# Reshaping a minibinder for a YraN family protein

A tyrosine sits where an exposed strand meets a helix on the YraN family protein of Balneatrix alpica, offering a partner its backbone, its ring and its hydroxyl. A 74-residue minibinder approaches this target with one strand and two helices. All structures and effects described here are computed predictions, with none measured.

Target sequence: MHAFWRGRSGEDRALAFLQQRGWKLLGRNLRLADGELDLVMLDGQTLVFIEVKLRQQQALVDPASAVDARKQQRLRHAAQAFLQANPKWQQHFCRFDVVCVTETNQQFHYQLLSNAFS

Starting binder: ERKVFEMVLNPEEEALLLAFSAIKQEAEELKERLKELAKKNPKEAKKIEEIYDKVKTAMDEAQEDLNEILGKNQ

Predicted complex (target, then binder):
Amino acid sequence: MHAFWRGRSGEDRALAFLQQRGWKLLGRNLRLADGELDLVMLDGQTLVFIEVKLRQQQALVDPASAVDARKQQRLRHAAQAFLQANPKWQQHFCRFDVVCVTETNQQFHYQLLSNAFS
Amino acid sequence: ERKVFEMVLNPEEEALLLAFSAIKQEAEELKERLKELAKKNPKEAKKIEEIYDKVKTAMDEAQEDLNEILGKNQ
């Protein structure tokens, strides 16, 4: 693992990448129900729950396998808890995205898998 | 629908992206503190709101320029 990564978290990198795309941060590292939401953001009017993956080499190749079923269920429970705690977002469309951050050959690769699971 | 979007940055570009993100986080803190100041100073509330408007405009313009530069490297 490169020392630079230890000084800046993968979540910090994912946040910066999504902010550059115009997304607005609503929360991070929220422990809710039996899960944890890495990032909660707005993409326009859509509420997005983001899982951050830190990879050494592999790009995302299969959206269905990016987050295993057990983790998906915990993320759904956490997202439901977030909506119950924040009623103003209950009428917004929601989705789950994955951001993969990879450092290879002194390049930083960002991949956004939109609508990774439901 | 499912989509994959990619971006590749060199270390200098990545450092700029991270620095700009930190500035955005501080600007949100500034916004909240200016709201508190405006509540305590209603006669100056319009001037206080204009402080944040200036910051937001400058940040939006800078973000557009940064995106253009980063987009040229993709």

The tyrosine is the target's Tyr110. The binder's strand pairs with the target's from Phe108 to Ser114, while its helices meet the target helix bearing Arg13 and Gln20. Each mutant alters the running best binder, initially the starting design.

1. E6L and L9W change the strand, where Glu6 hydrogen-bonds to the target's Gln111, and Leu9 pairs with its Phe108 backbone and rests on Tyr110. Swapping them in is predicted to weaken binding. Leu6 loses the hydrogen bond, and Trp9 reaches the target's Phe17 and Gln20 but gives up the pairing. Extra bulk may be a poor trade for these bonds.

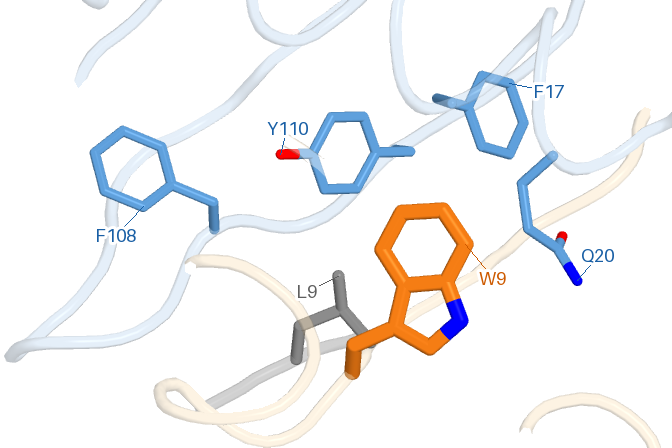
L9W beside target Phe17, Gln20, Phe108 and Tyr110, with the old side chain gray, the new one orange and target residues blue. Here and below, any dashes link polar atoms that lie close in one sampled model; the discussion ignores those that don't recur across predictions.

2. R2E replaces a loop arginine lying against the target's Pro63, and S21A removes a first-helix hydroxyl bonded to its Gln19. Calculations indicate that the pair disfavors complex formation. Glu2 only grazes the target, and Ala21 keeps its contact with target Ala16 but has no bond to Gln19. Either loss could matter.

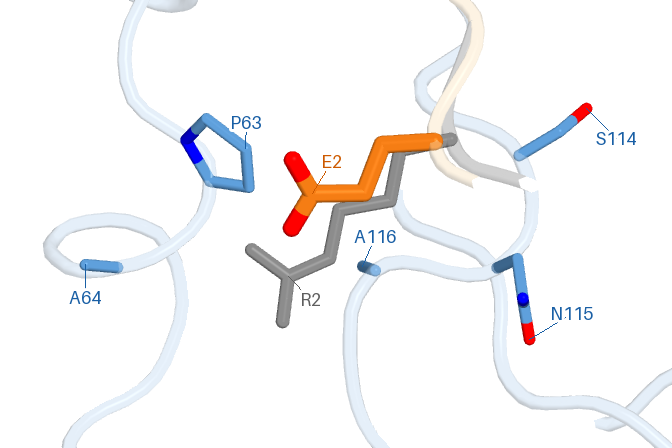
R2E near target Pro63, Ser114 and Asn115.

3. R2D, K3S and L70A alter the same arginine, a lysine paired with the target's Ser114 backbone, and a second-helix leucine without a steady partner. This mutant is predicted to rank below the running best as a binder. Ser3 preserves the pairing, but Asp2 leaves the target's Pro63, hinting that an acid suits this loop poorly.

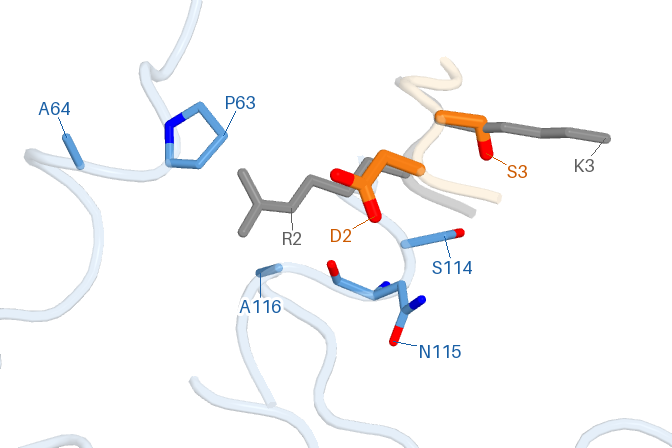
R2D and K3S near target Pro63, Ser114 and Asn115.

4. N10E, Q63L and L70Y affect the margins: loop residue Asn10 brushes the target's Gln106 and Phe108, Gln63 on the second helix brushes its Gln19 and Gln20, and Leu70 has no lasting contact. Predicted binding is far worse. The binder cannot be placed reliably, so contacts offer no explanation.

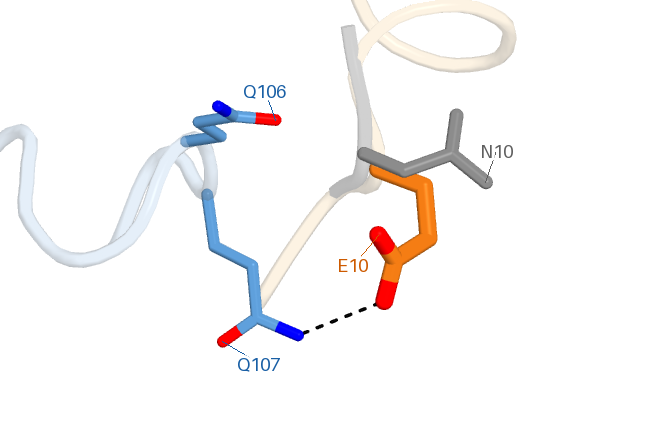
N10E near target Gln106 and Gln107.

5. K3Y and M7Y put tyrosines on the strand, where Lys3 pairs with the target's Ser114, and Met7 pairs with its Tyr110 and leans on Phe17. The modelled grip is much less firm. Both pairings survive, but binder Pro11 leaves target Phe108 and binder Leu17 leaves target Ala16. The rings may shift how the first helix sits.

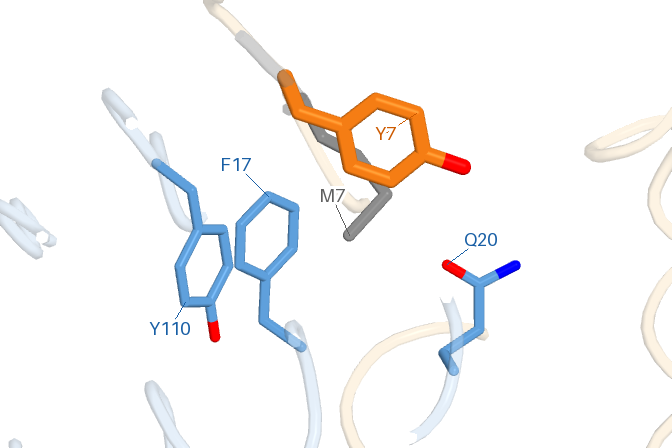
M7Y beside target Phe17, Gln20 and Tyr110.

6. E1I and L70K replace the terminal glutamate, which skims the target's Ser114 and Asn115, and the unengaged Leu70. The swap is expected to leave a weaker binder. Neither newcomer adds a contact, while binder Lys24 and Asn67 lose hydrogen bonds to the target backbone at Gln19 and Gln20. Why is unclear.

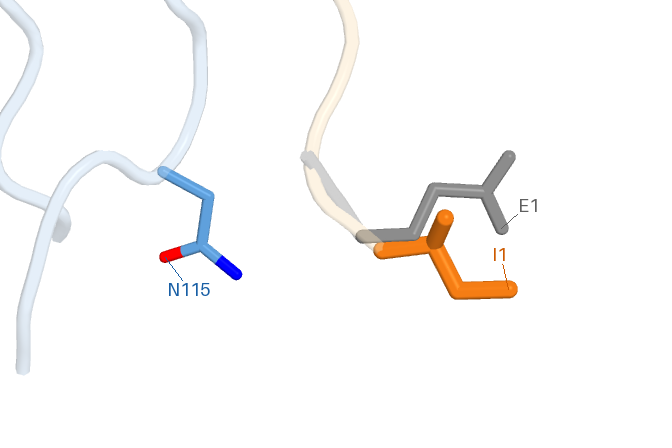
E1I near target Asn115.

7. M7Y returns with E14D. Met7 lies on the target's Phe17, while Glu14, on the first helix, forms a salt bridge with target Arg13, touches Phe108 and both touches and hydrogen-bonds to Tyr110. The calculations disfavor this complex. Tyr7 bonds to the target's Arg21, which binder Phe5 no longer touches. Asp14 keeps the polar bonds but loses the packing against Tyr110, perhaps because it is one carbon shorter.

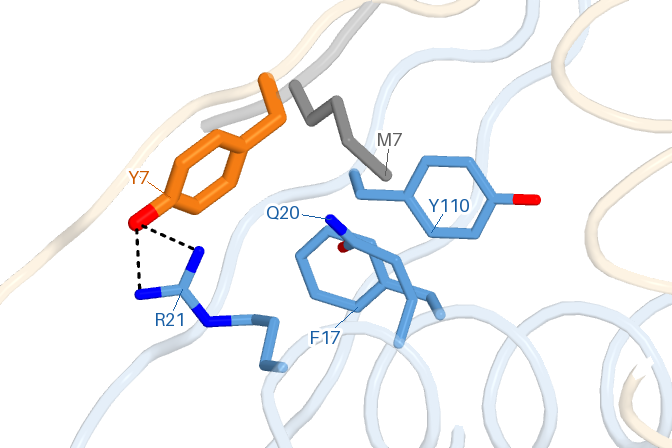
M7Y among target Phe17, Gln20, Arg21 and Tyr110.

8. V8T changes a strand valine against the target's Gln107 and His109, and L17F a first-helix leucine against its Ala16, Phe17 and Gln20. In predicted binding this mutant ranks above the running best, and both substitutions carry forward. Thr8, shaped much like valine, keeps the packing and adds a hydrogen bond to His109. The binder's new Phe17 concentrates on target Gln20, joined by binder Gln63. The added bond plausibly helps, though neither substitution is tested alone.

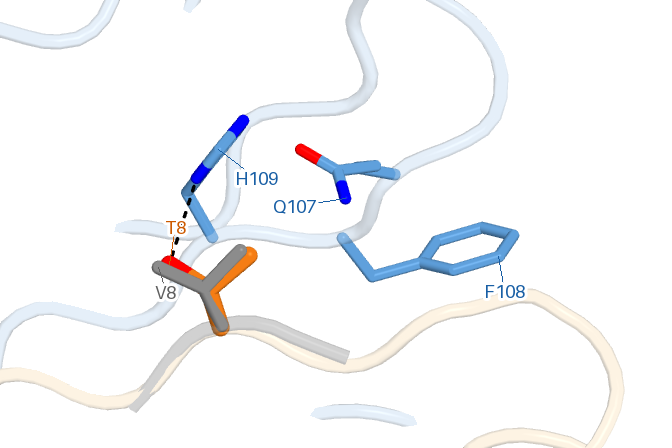
V8T beside target Gln107, Phe108 and His109.

9. R2L and E14Y replace Arg2, now only loosely near the target, and Glu14, the partner of target Arg13 and Tyr110. With these in place, binding is expected to be far worse, and no dependable arrangement emerges. Tyrosine cannot supply the salt bridge, a plausible cause, although R2L may contribute.

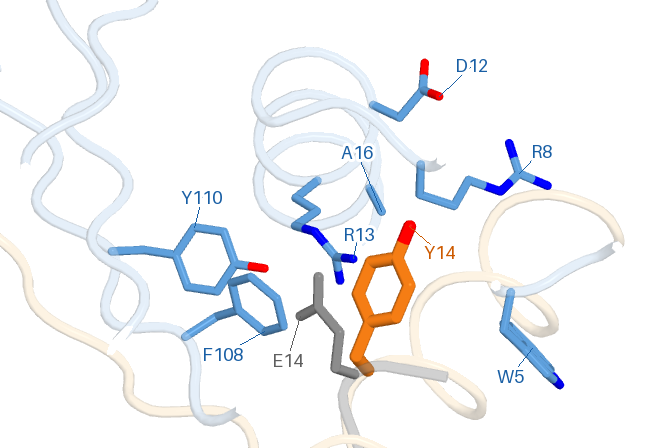
E14Y among target Arg13, Phe108 and Tyr110.

10. A22D, K24Y and K56D alter the helices. Ala22 grazes target Phe4, binder Lys24 bonds to the target's Gln19 backbone, and Lys56 sits near the target's own Lys24. Together they yield a looser predicted grip. Asp22 gains a salt bridge to target Arg8, Tyr24 bonds to target Lys24, and the like-charge pairing disappears. Those gains may be outweighed by losing the Gln19 bond and the packing of binder Leu9 on Tyr110 and Glu14 on Arg13.

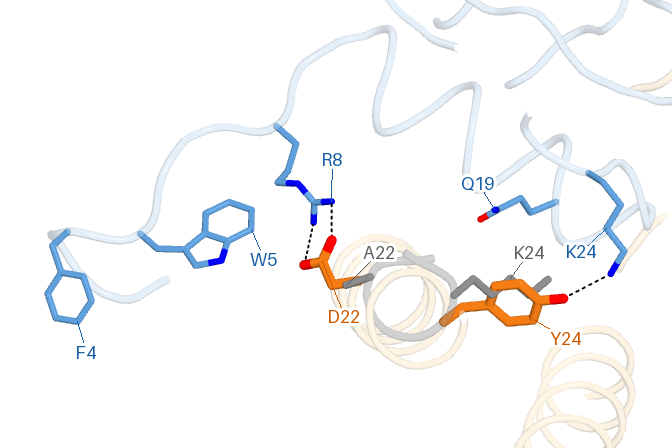
K24Y and A22D near target Phe4, Arg8, Gln19 and Lys24.

11. M7W and L9S replace strand side chains that cover the target's Phe17 and Gln20, and its Tyr110, respectively. Swapping them in weakens computed binding. Backbone pairing holds and Trp7 reaches Tyr110, but Ser9 no longer touches that ring, and binder Asn67 loses a bond to Gln20. Serine may be too small and polar to stand in for leucine.

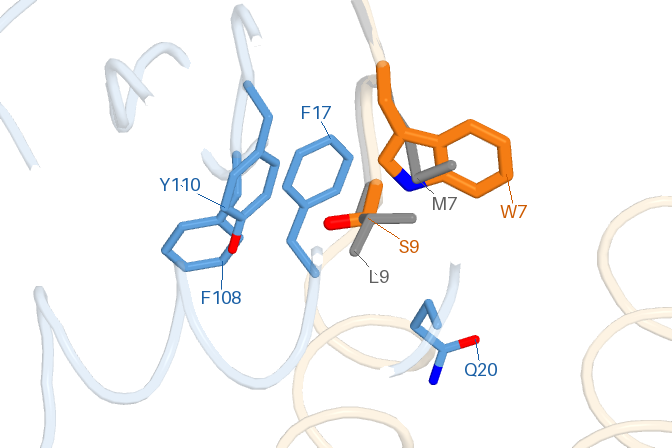
M7W and L9S beside target Phe17, Phe108 and Tyr110.

12. F17D and A22L change the first helix, where Phe17 rests on the target's Gln20 and Ala22 lies just within reach of its Phe4. Calculations indicate that complex formation is strongly disfavored, with no trustworthy placement. Putting a charge where a hydrophobic ring was packed could be costly, but A22L clouds that reading.

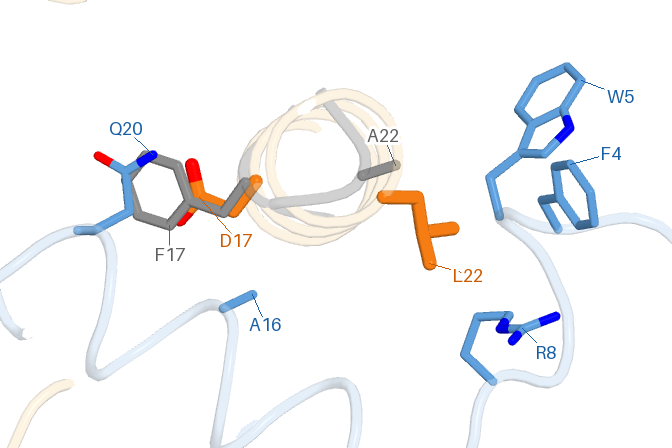
F17D and A22L near target Phe4, Ala16 and Gln20.

13. M7I and A22R replace the methionine on the target's Phe17 and Gln20 and the alanine near its Phe4. The mutant falls below the running best in predicted binding. Ile7 trades Gln20 for target Tyr110, while Arg22 meets target Trp5 but approaches Arg8. Repulsion between the arginines may be part of the cost.

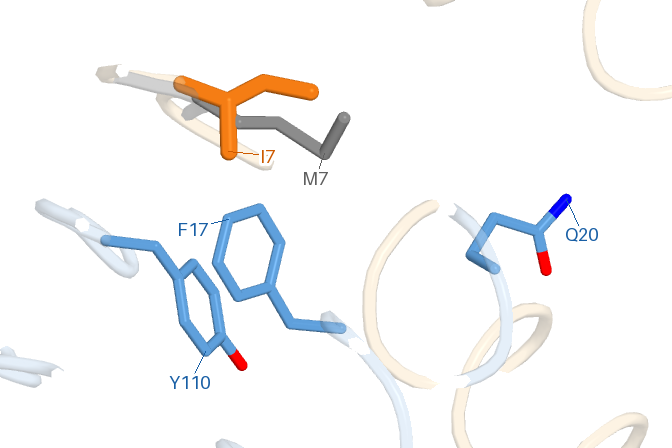
M7I beside target Phe17, Gln20 and Tyr110.

14. E14A, L18P and Q63L remove the glutamate bridging to the target's Arg13, a first-helix leucine against its Arg8, Asp12 and Arg13, and the glutamine on its Gln20. The modelled binder fares far worse and finds no convincing position. Alanine cannot make the salt bridge and proline tends to break helices, so there are several suspects.

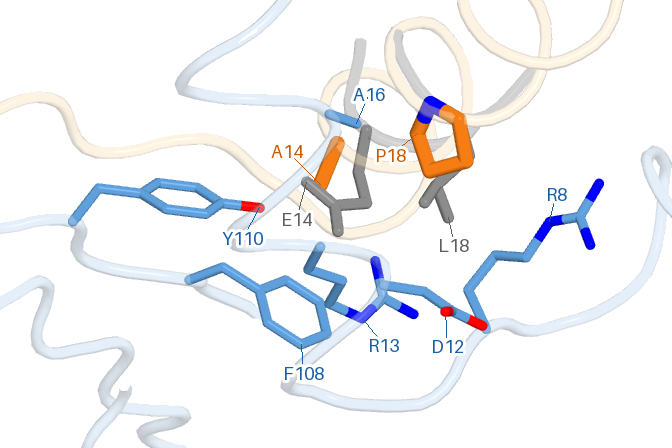
L18P and E14A among target Arg8, Asp12, Arg13 and Tyr110.

15. V4R, Q63R and E68G replace a strand valine on the target's Leu113, the glutamine on its Gln20, and a second-helix glutamate with no steady contact. They yield a firmer predicted grip, and all carry forward. Arg4 only skims the target and Gly68 stays unengaged. Arg63 lies along target Gln20 and Gly22 and bonds to Gln20 through its own backbone. That closer fit may help, though its share is not isolated.

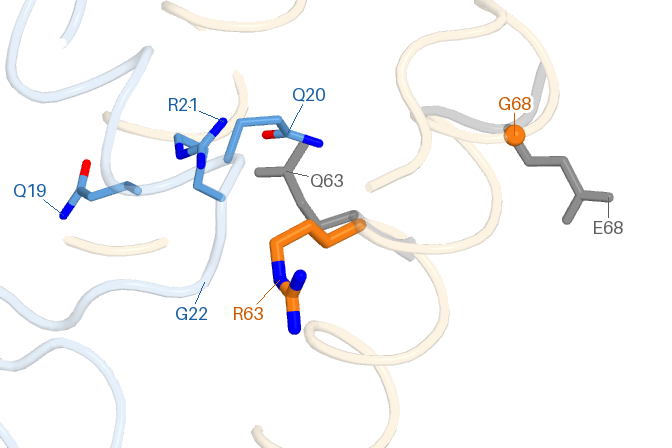
Q63R and E68G with target Gln19, Gln20, Arg21 and Gly22.

16. L18Y and F20L change the first helix, where Leu18 nestles against the target's Arg8 and Arg13, and Phe20 brushes its Gln20. The swap is predicted to leave a much weaker binder. Leu20 remains peripheral, while Tyr18 touches target Arg8 and Asp12 but loses Arg13. The larger ring may fit this spot poorly.

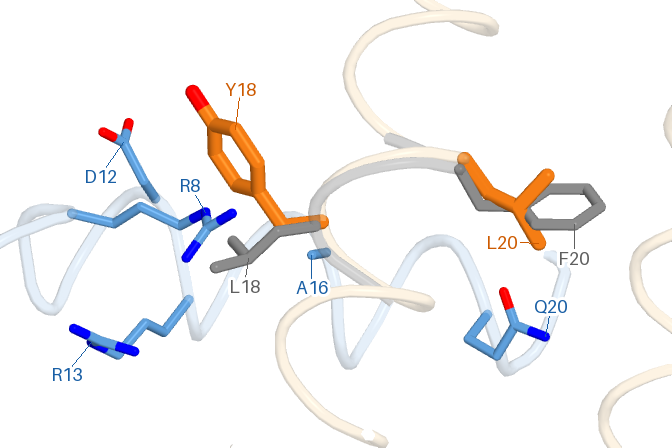
L18Y and F20L near target Arg8, Asp12, Arg13 and Gln20.

The best design overall is mutant 15, which carries V4R, V8T, L17F, Q63R and E68G. Its interface is modelled with confidence, and its predicted binding is far better than the starting design's.

Final binder: ERKRFEMTLNPEEEALFLAFSAIKQEAEELKERLKELAKKNPKEAKKIEEIYDKVKTAMDEAREDLNGILGKNQ

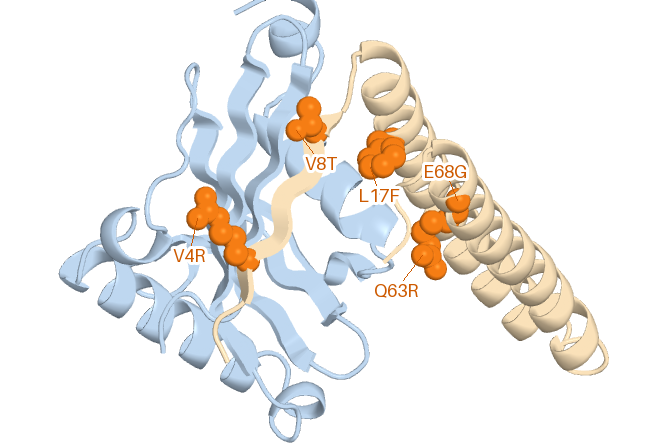
The final complex, with the target pale blue, the binder pale orange and side chains that differ from the start as orange spheres.

What does this target want? The predictions favor a binder strand whose positions 3, 5, 7 and 9 pair with the target backbone at Ser114, Leu112, Tyr110 and Phe108. The binder's hydrophobic Phe5, Met7 and Leu9 cover the target's Phe17 and Tyr110, and a small hydroxyl-bearing side chain at 8 bonds to its His109.

On the binder's helices, they favor glutamate at 14 to join target Arg13 and Tyr110, leucine at 18 against target Arg8 and Arg13, and serine at 21 for target Gln19. Around the target's Gln20, the preferred combination is an aromatic ring at 17, arginine at 63 and a hydrogen-bonding asparagine at 67.

Because substitutions always come in groups, the warnings are tentative. The predictions disfavor mutants that replace the binder's Met7, Leu9, Glu14 or Leu18, or put an acid at position 2 or 17. They also suggest that a new contact is seldom worth disturbing the packing and hydrogen bonds already in place.